# Side-chain swaps in a minibinder against a Piscirickettsia MqsR family toxin

The target was a type II toxin-antitoxin system MqsR family toxin from Piscirickettsia.

Target sequence: MIKKGTSFTKPTYCLDSIKAEFDRVESLRMTGIASRSIAELDFTLQDVVDCIQELEDNNFYKTMAPYTKGFTANHDVYKINYLEVDLYIKFQKVKDFFIVSFKEE

Starting binder: EIEEPEEFLDIADDLRQYASYVAEEKGNKLAKKFFEIEDKFSKIAYESWKKSKSESDAEKRKKNFEKSYKDLEKILKEFEKLMKEFEKEEKQ

Here is the predicted structure of the unmutated complex.
Amino acid sequence: MIKKGTSFTKPTYCLDSIKAEFDRVESLRMTGIASRSIAELDFTLQDVVDCIQELEDNNFYKTMAPYTKGFTANHDVYKINYLEVDLYIKFQKVKDFFIVSFKEE
Amino acid sequence: EIEEPEEFLDIADDLRQYASYVAEEKGNKLAKKFFEIEDKFSKIAYESWKKSKSESDAEKRKKNFEKSYKDLEKILKEFEKLMKEFEKEEKQ
Repeated sequence: MIKKGTSFTKPTYCLDSIKAEFDRVESLRMTGIASRSIAELDFTLQDVVDCIQELEDNNFYKTMAPYTKGFTANHDVYKINYLEVDLYIKFQKVKDFFIVSFKEE
Repeated sequence: EIEEPEEFLDIADDLRQYASYVAEEKGNKLAKKFFEIEDKFSKIAYESWKKSKSESDAEKRKKNFEKSYKDLEKILKEFEKLMKEFEKEEKQ
């Protein structure tokens, strides 16, 4: 049986810190799922950067504890309609930097 | 208990980050086993999610989800077995 992870109503990470890190295409760090998703959506890497820069606190949806508790960090999830697509965008801190997962909702 | 294909993708991300953690701690050879299992999981999870987005028939969606769930549960147990073995060695 595969159980749901714990969810929280407050973000783990400061959105301004996330946006400061992902302010250029060269700074993007994406999961494999994100890379696959943006290719299928025909988004450019600049579209991803621009979308992240559009995020506001009211786009916050939830924070999730990781499935691999104690070894990986929380996921902050945001939702936004961008370029006519409803997106599910997830951030996780790894060491000293963020990774973004990005997909259609 | 998870109820939607999207939730498998969240798990896949965590499995990959765990594999990266193993690479940092014990090197790439051991981590390769974790990445291979994670890759199998993520491919099925992604295809399950894509399929659910394109299937309008609720009964077909349910059947597809149940099949994917069963397949992914087997793979997840394989990953968890390696996690337990790795964590046991870490305590030594």

All structures and effects on binding reported here were computed, and none was measured in an experiment.

## Contacts across the three binder helices

The first round combined E6D, D13E and E73F, with the starting binder as the template. Binder Glu6 had formed a salt bridge with target Lys103, Asp13 had bonded to target Lys90 and Ser101, and Glu73 to the backbone of target Met1. The variant ranked worse and was dropped. It could not be placed reliably on the target; altered reach of the acidic side chains may have contributed, but no swap was isolated.

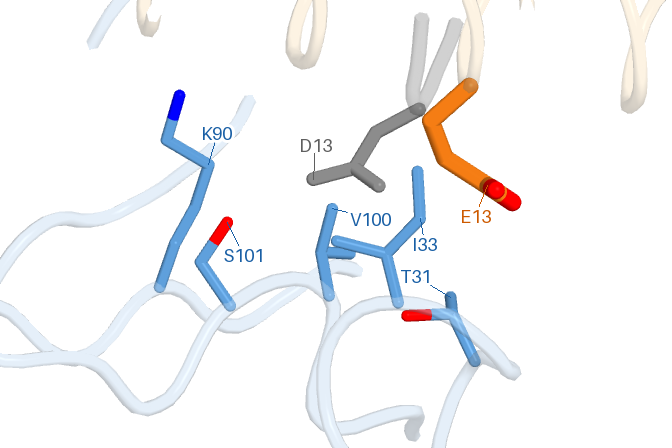
D13E near target Thr31, Lys90 and Ser101, with the old side chain in gray, the new one in orange and target residues in blue. Only one of the repeated predictions is pictured each time, with dashes for its possible hydrogen bonds; the text goes by what most predictions agree on, which may be fewer bonds.

Y46K replaced a helix 2 tyrosine that lay against target Ile33, Arg36 and Glu40 and hydrogen-bonded to Glu40. Predicted affinity was far lower, and the swap was discarded. The model found no dependable binding position. Lysine probably could not cover this helix face as a ring did, and its charge may have been unwelcome beside target Arg36.

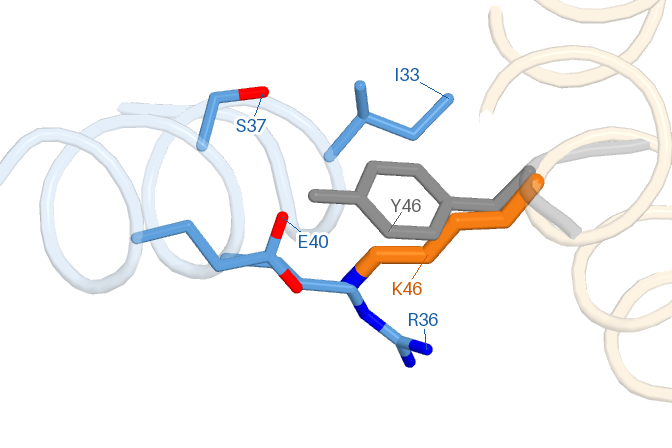
Y46K laid onto the earlier pose, beside target Ile33, Arg36, Ser37 and Glu40.

Y69F removed the hydroxyl from a helix 3 residue that touched target Ile2 and hydrogen-bonded to its backbone. The ranking hardly moved, so the template stood. Phe69 still touched target Ile2, suggesting that the hydrogen bond had added little.

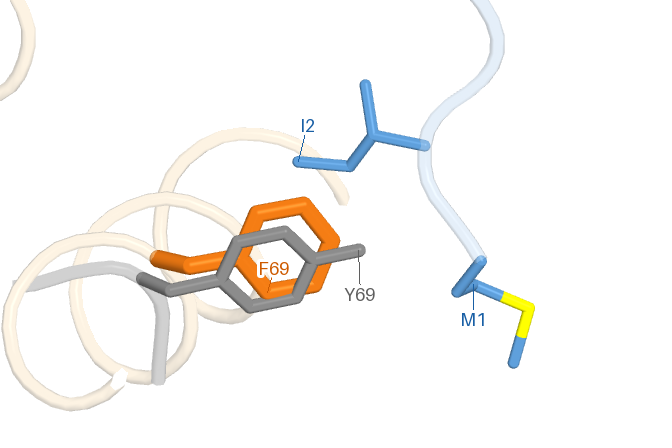
Y69F beside target Met1 and Ile2.

The next round introduced L9P, D10K and K50R. Binder Leu9 had rested on target Ile33 and Lys103, Asp10 had bonded to target Tyr88 and Lys90, and Lys50 had paired with target Glu40. By the model, this variant was much less likely to bind, and it was set aside. Its placement was uncertain. Proline could have distorted helix 1, and Lys10 could have repelled target Lys90, although the effects were not separated.

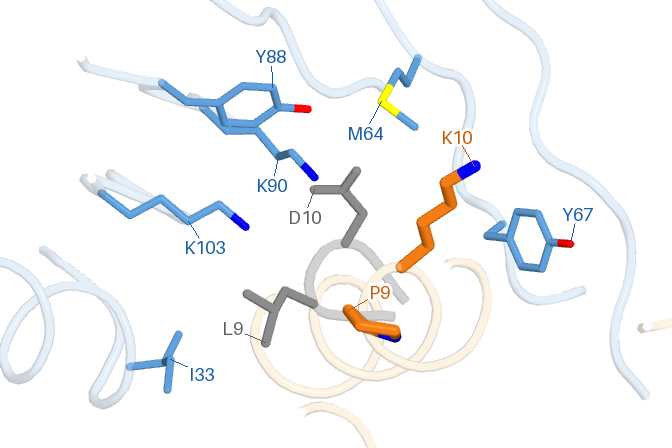
D10K and L9P near target Ile33, Tyr88, Lys90 and Lys103.

D14L exchanged a helix 1 aspartate that touched target Pro66 and hydrogen-bonded to target His75 and the Tyr67 backbone. It was predicted to weaken binding greatly and was not kept. No convincing complex emerged, plausibly because leucine left those polar groups without a partner.

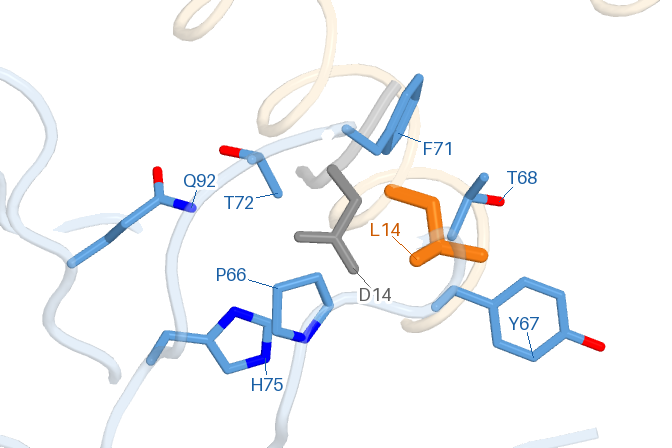
D14L near target Pro66, Tyr67, Thr68 and His75.

M83S shortened a helix 3 side chain that touched target Thr68. The variant ranked about level with the template, which was retained. Ser83 made no consistent contact with the target, so the methionine had probably been peripheral.

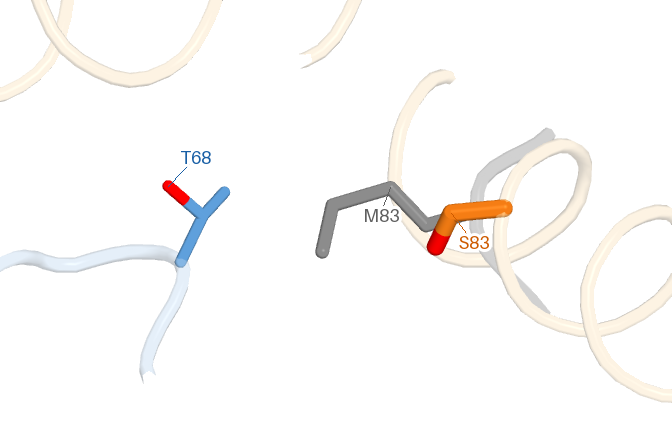
M83S near target Thr68.

## Helix 1 at the target sheet and the Tyr67 loop

E6L, D10F and I11W were tested together. Binder Glu6 had contacted target Tyr88 and Lys103, Asp10 had touched target Met64 while bonding to Tyr88 and Lys90, and Ile11 had leaned on target Tyr67. Predicted affinity was higher, and the variant became the template. The binder shifted: Leu6 lay against target Tyr88 and Lys103, Phe10 covered target Met64, Val77, Tyr88 and Lys90, and Trp11 touched target Tyr67 and hydrogen-bonded to the Ala65 backbone. Burying more nonpolar surface may have outweighed the lost salt bridges, but the gain belonged to the swaps as a group.

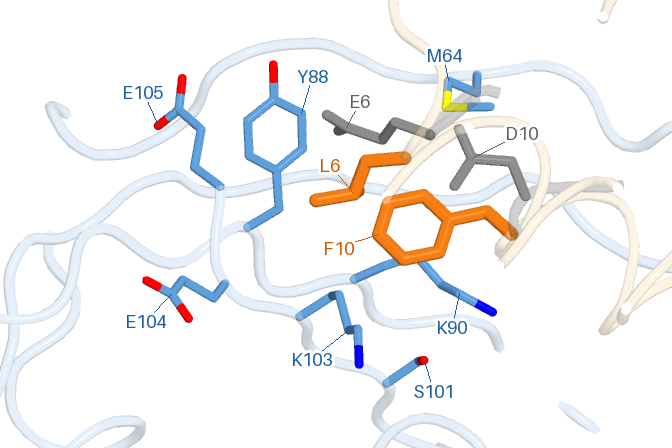
D10F and E6L against target Met64, Tyr88, Lys90 and Lys103.

F10K then altered the ring seated on target Met64, Val77, Tyr88 and Lys90. The variant was far inferior by the score, and Phe10 stayed. The model could not settle on a complex. Aspartate had paired with target Lys90 and phenylalanine had covered the nonpolar patch, whereas lysine presumably did neither and brought like charges together.

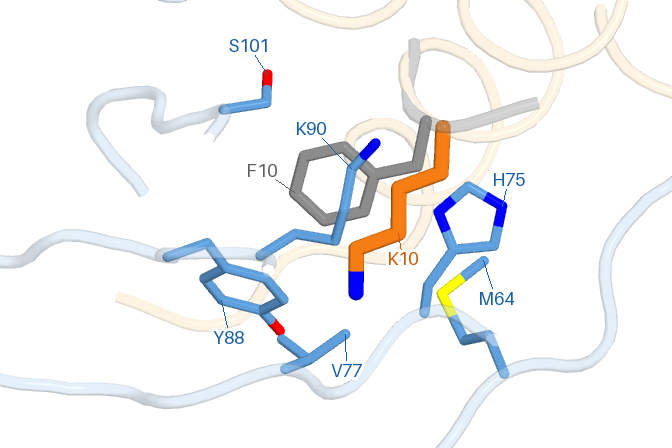
F10K laid onto the earlier pose, near target Met64, Val77, Tyr88 and Lys90.

E4Y replaced a glutamate at the start of helix 1 that hydrogen-bonded to target Tyr88 but sat near the like-charged target Glu105. Predicted affinity was essentially unchanged, and the swap was not adopted. Tyr4 rested on target Tyr61 and Tyr88, apparently an even trade for the hydrogen bond.

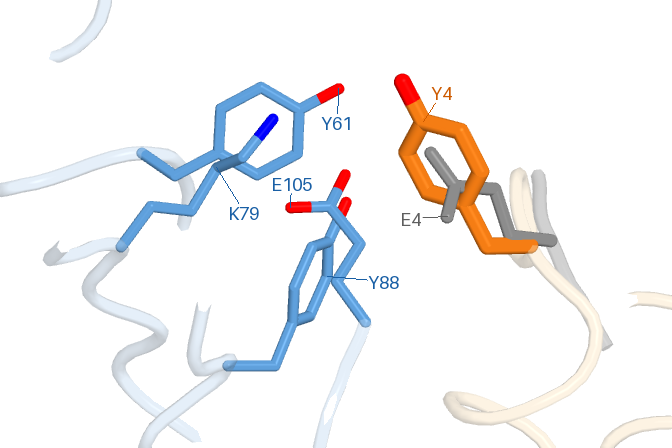
E4Y near target Tyr61, Tyr88 and Glu105.

E7K reversed the charge of a binder residue that, in this template, formed a salt bridge with target Lys62 and touched target Met64. The variant ranked better and was carried forward. The binder moved again, bringing Lys7 against target Tyr67, Ala12 against target Ile33, and Asp13 into hydrogen bonds with target Thr31 and Ser101. The benefit may have come from this reseating, with the pull toward target Lys62 released, more than from the lysine's own contact.

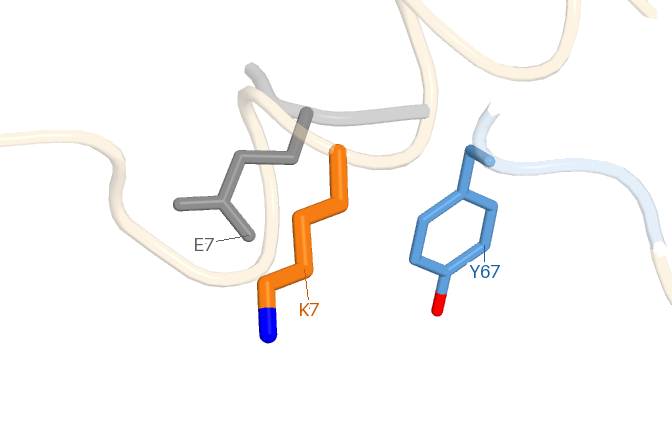
E7K beside target Tyr67, with the old binder laid onto the new pose.

The following round combined K7S, L15Y and Y46L. Binder Lys7 had touched target Tyr67, Leu15 had grazed target Thr68 and Phe71, and Tyr46 had spanned target Ile33, Arg36, Ser37 and Glu40. Predicted affinity was much lower, leaving the template in place. Ser7 still reached target Tyr67 and Tyr15 met target Thr68, but Leu46 retained only target Arg36. Reduced coverage at position 46 would agree with the Y46K result, though the other swaps could also have mattered.

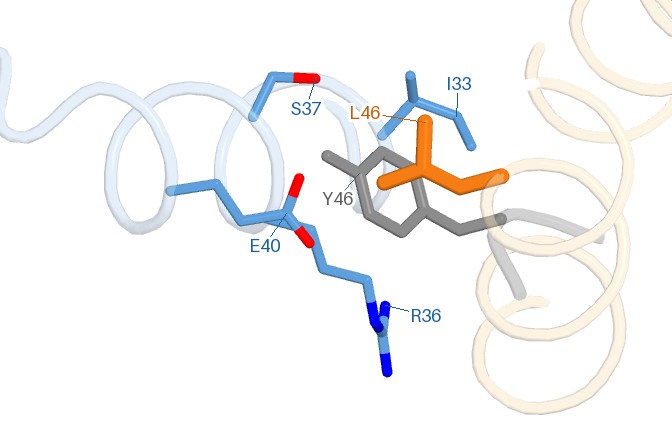
Y46L facing target Ile33, Arg36, Ser37 and Glu40.

W11T substituted a small residue for the tryptophan lying on target Tyr67 and Thr68. It ranked far worse and was discarded. No trustworthy arrangement was obtained; threonine was probably too small to support this loop, and it also favors helices less.

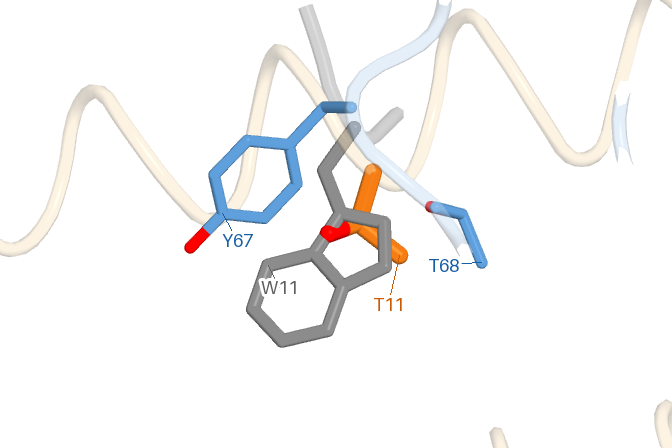
W11T near target Tyr67 and Thr68.

## Helix 1 between the Thr31 loop and the sheet

R16Y changed a binder arginine that touched target Thr31. The swap was predicted to strengthen binding and entered the template. Tyr16 lay over target Met30 and Thr31 and hydrogen-bonded to the Met30 backbone, while binder Trp11 and Tyr69 gained contact with target Ile2. A rigid ring with a polar tip seemed well suited to a loop with exposed backbone.

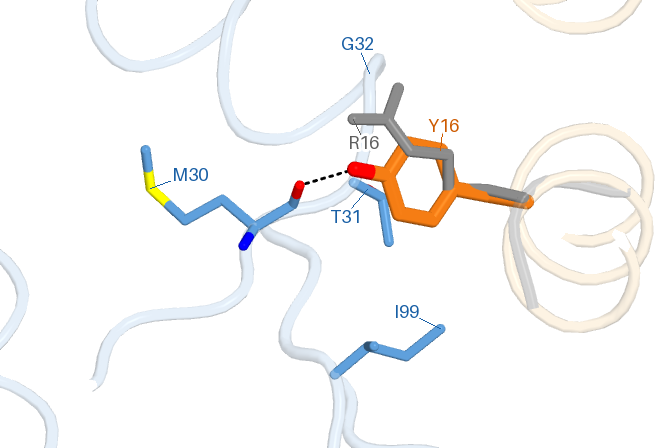
R16Y beside target Met30, Thr31 and Gly32.

D14E added one methylene to the binder aspartate, which by then hydrogen-bonded to the backbone of target Tyr67 and Thr68 and to the side chains of Thr68, His75 and Gln92. The model rated the variant far less likely to bind, and Asp14 remained. Its position on the target was unresolved. Taken with D14L, this suggested that the site required both a carboxylate and the short reach of aspartate.

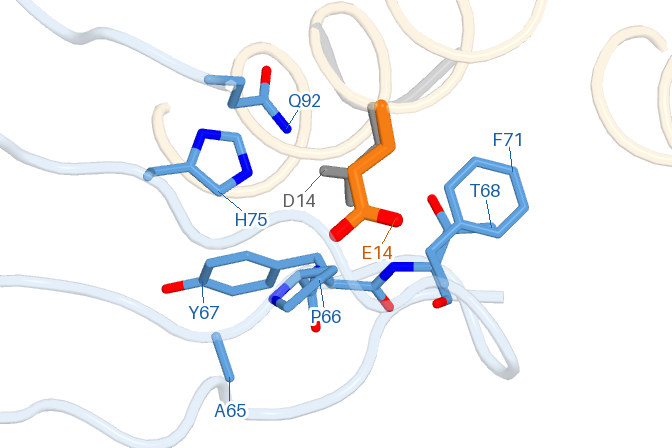
D14E laid onto the earlier pose, near target Tyr67, Thr68, His75 and Gln92.

L6A trimmed the binder leucine resting on target Lys103. Predicted affinity was far lower, so the leucine was kept. No reliable complex was modelled. Alanine may have been too short to reach the lysine as glutamate and leucine had, although that contact alone hardly explained so large a loss.

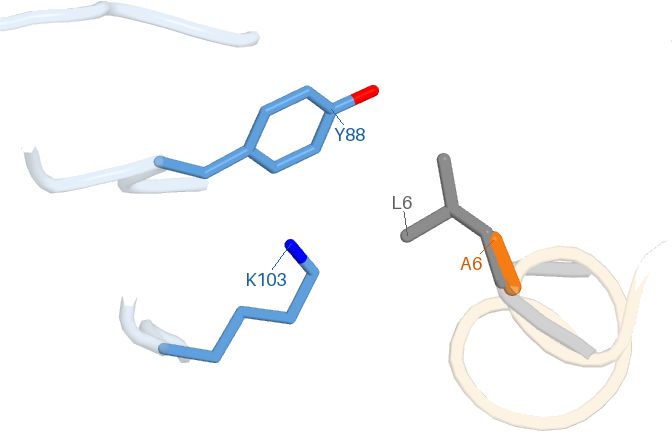
L6A laid onto the earlier pose, near target Tyr88 and Lys103.

Y16M replaced the tyrosine that covered target Met30 and Thr31 and bonded to the Met30 backbone. The variant was greatly inferior by the score and was dropped. Met16 found no lasting partner, and the binder shifted, with Leu6 and Leu9 leaving target Lys103. The tyrosine had apparently helped to fix the register of helix 1.

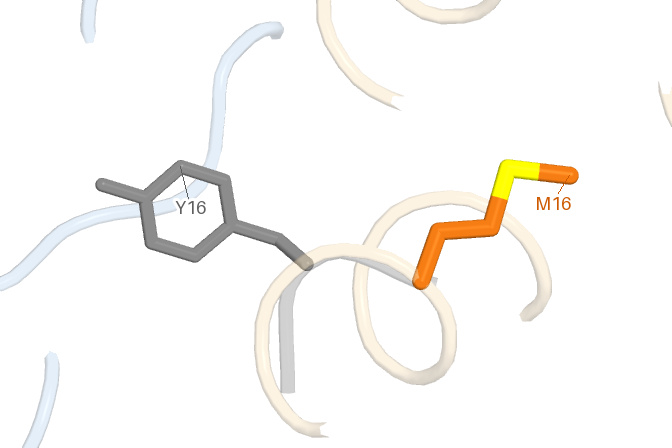
Y16M, with the old binder laid onto the new pose and no target residue close enough to draw.

Y16L put a branched side chain in place of the same tyrosine at target Met30 and Thr31. It ranked far worse, and the template kept Tyr16. Leu16 also failed to engage the target, and the same Lys103 contacts were lost as the binder moved. Hydrophobicity alone seemed insufficient, since both arginine and tyrosine, which had reached this loop, were long and polar at the tip.

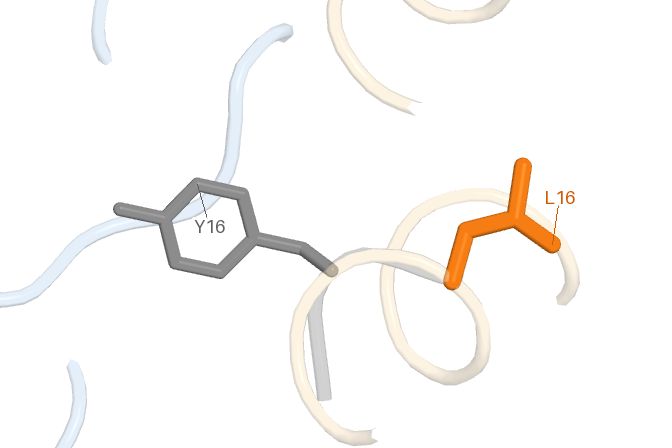
Y16L, with the old binder laid onto the new pose and no target residue near enough to show.

## Helix 1 from the sheet to the Lys95 turn

L9Q, F10W and E25Y were introduced together. Binder Leu9 had touched target Ile33 and Lys103, Phe10 had contacted target Met64, Tyr67, His75, Val77 and Lys90, and Glu25 had formed a salt bridge with target Lys95. The combination was predicted to weaken binding and was not retained. Gln9 kept the same neighbors, Trp10 lost target His75, and Tyr25 touched target Lys95 without the charge pairing. Any of these swaps could have accounted for the decline.

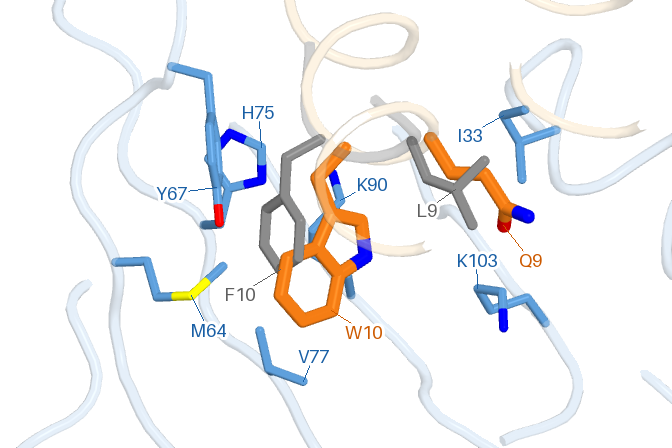
F10W and L9Q near target Ile33, Met64, His75, Lys90 and Lys103.

E24L exchanged a binder glutamate lying against target Lys95 and Phe97. Predicted binding was comparable, and the template was left unchanged. Leu24 added contact with target Val94, but small losses elsewhere, including binder Trp11 at target Ile2, may have offset it.

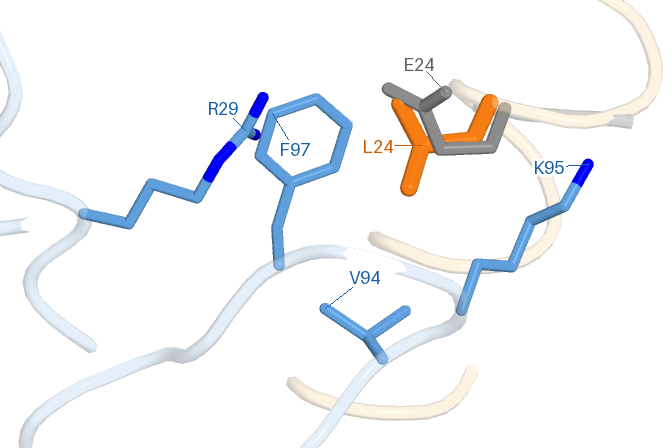
E24L beside target Val94, Lys95 and Phe97.

## The complete interface

The best design carried E6L, E7K, D10F, I11W and R16Y. It ranked far better than the starting binder, and its interface was modelled with confidence.

Final binder: EIEEPLKFLFWADDLYQYASYVAEEKGNKLAKKFFEIEDKFSKIAYESWKKSKSESDAEKRKKNFEKSYKDLEKILKEFEKLMKEFEKEEKQ

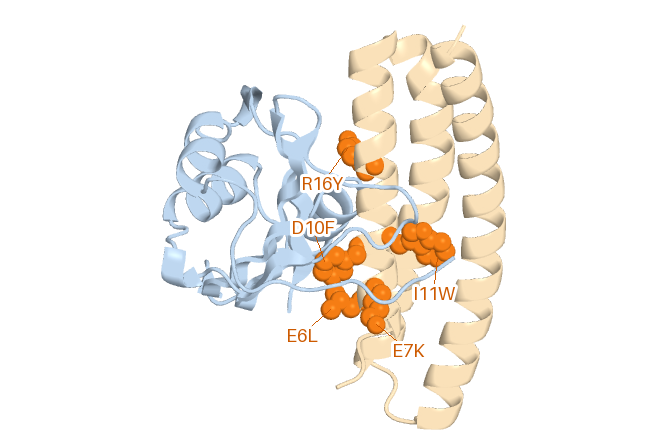
The final complex, with the target in pale blue, the binder in pale orange and side chains differing from the start as orange spheres.

The predictions favored an interface carried mainly by binder helix 1. At its center, they favored aspartate at position 14, bonded to the target's Tyr67–Thr68 backbone, His75 and Gln92, beside phenylalanine at position 10 over target Met64, Val77 and Lys90. Around these, they preferred a leucine-sized side chain at 6 against target Lys103, lysine over glutamate at 7, a bulky residue such as tryptophan at 11, and tyrosine at 16 for the target's Met30–Thr31 loop. On helix 2, they favored tyrosine at 46 across the target's Ile33–Glu40 helix face.

The swaps to avoid, by the model, were lysine at binder position 10 or 46, a longer or nonpolar residue at 14, small residues at 6 or 11, and methionine or leucine at 16. Binder positions 4, 24, 69 and 83 accepted the swaps tested with little predicted effect.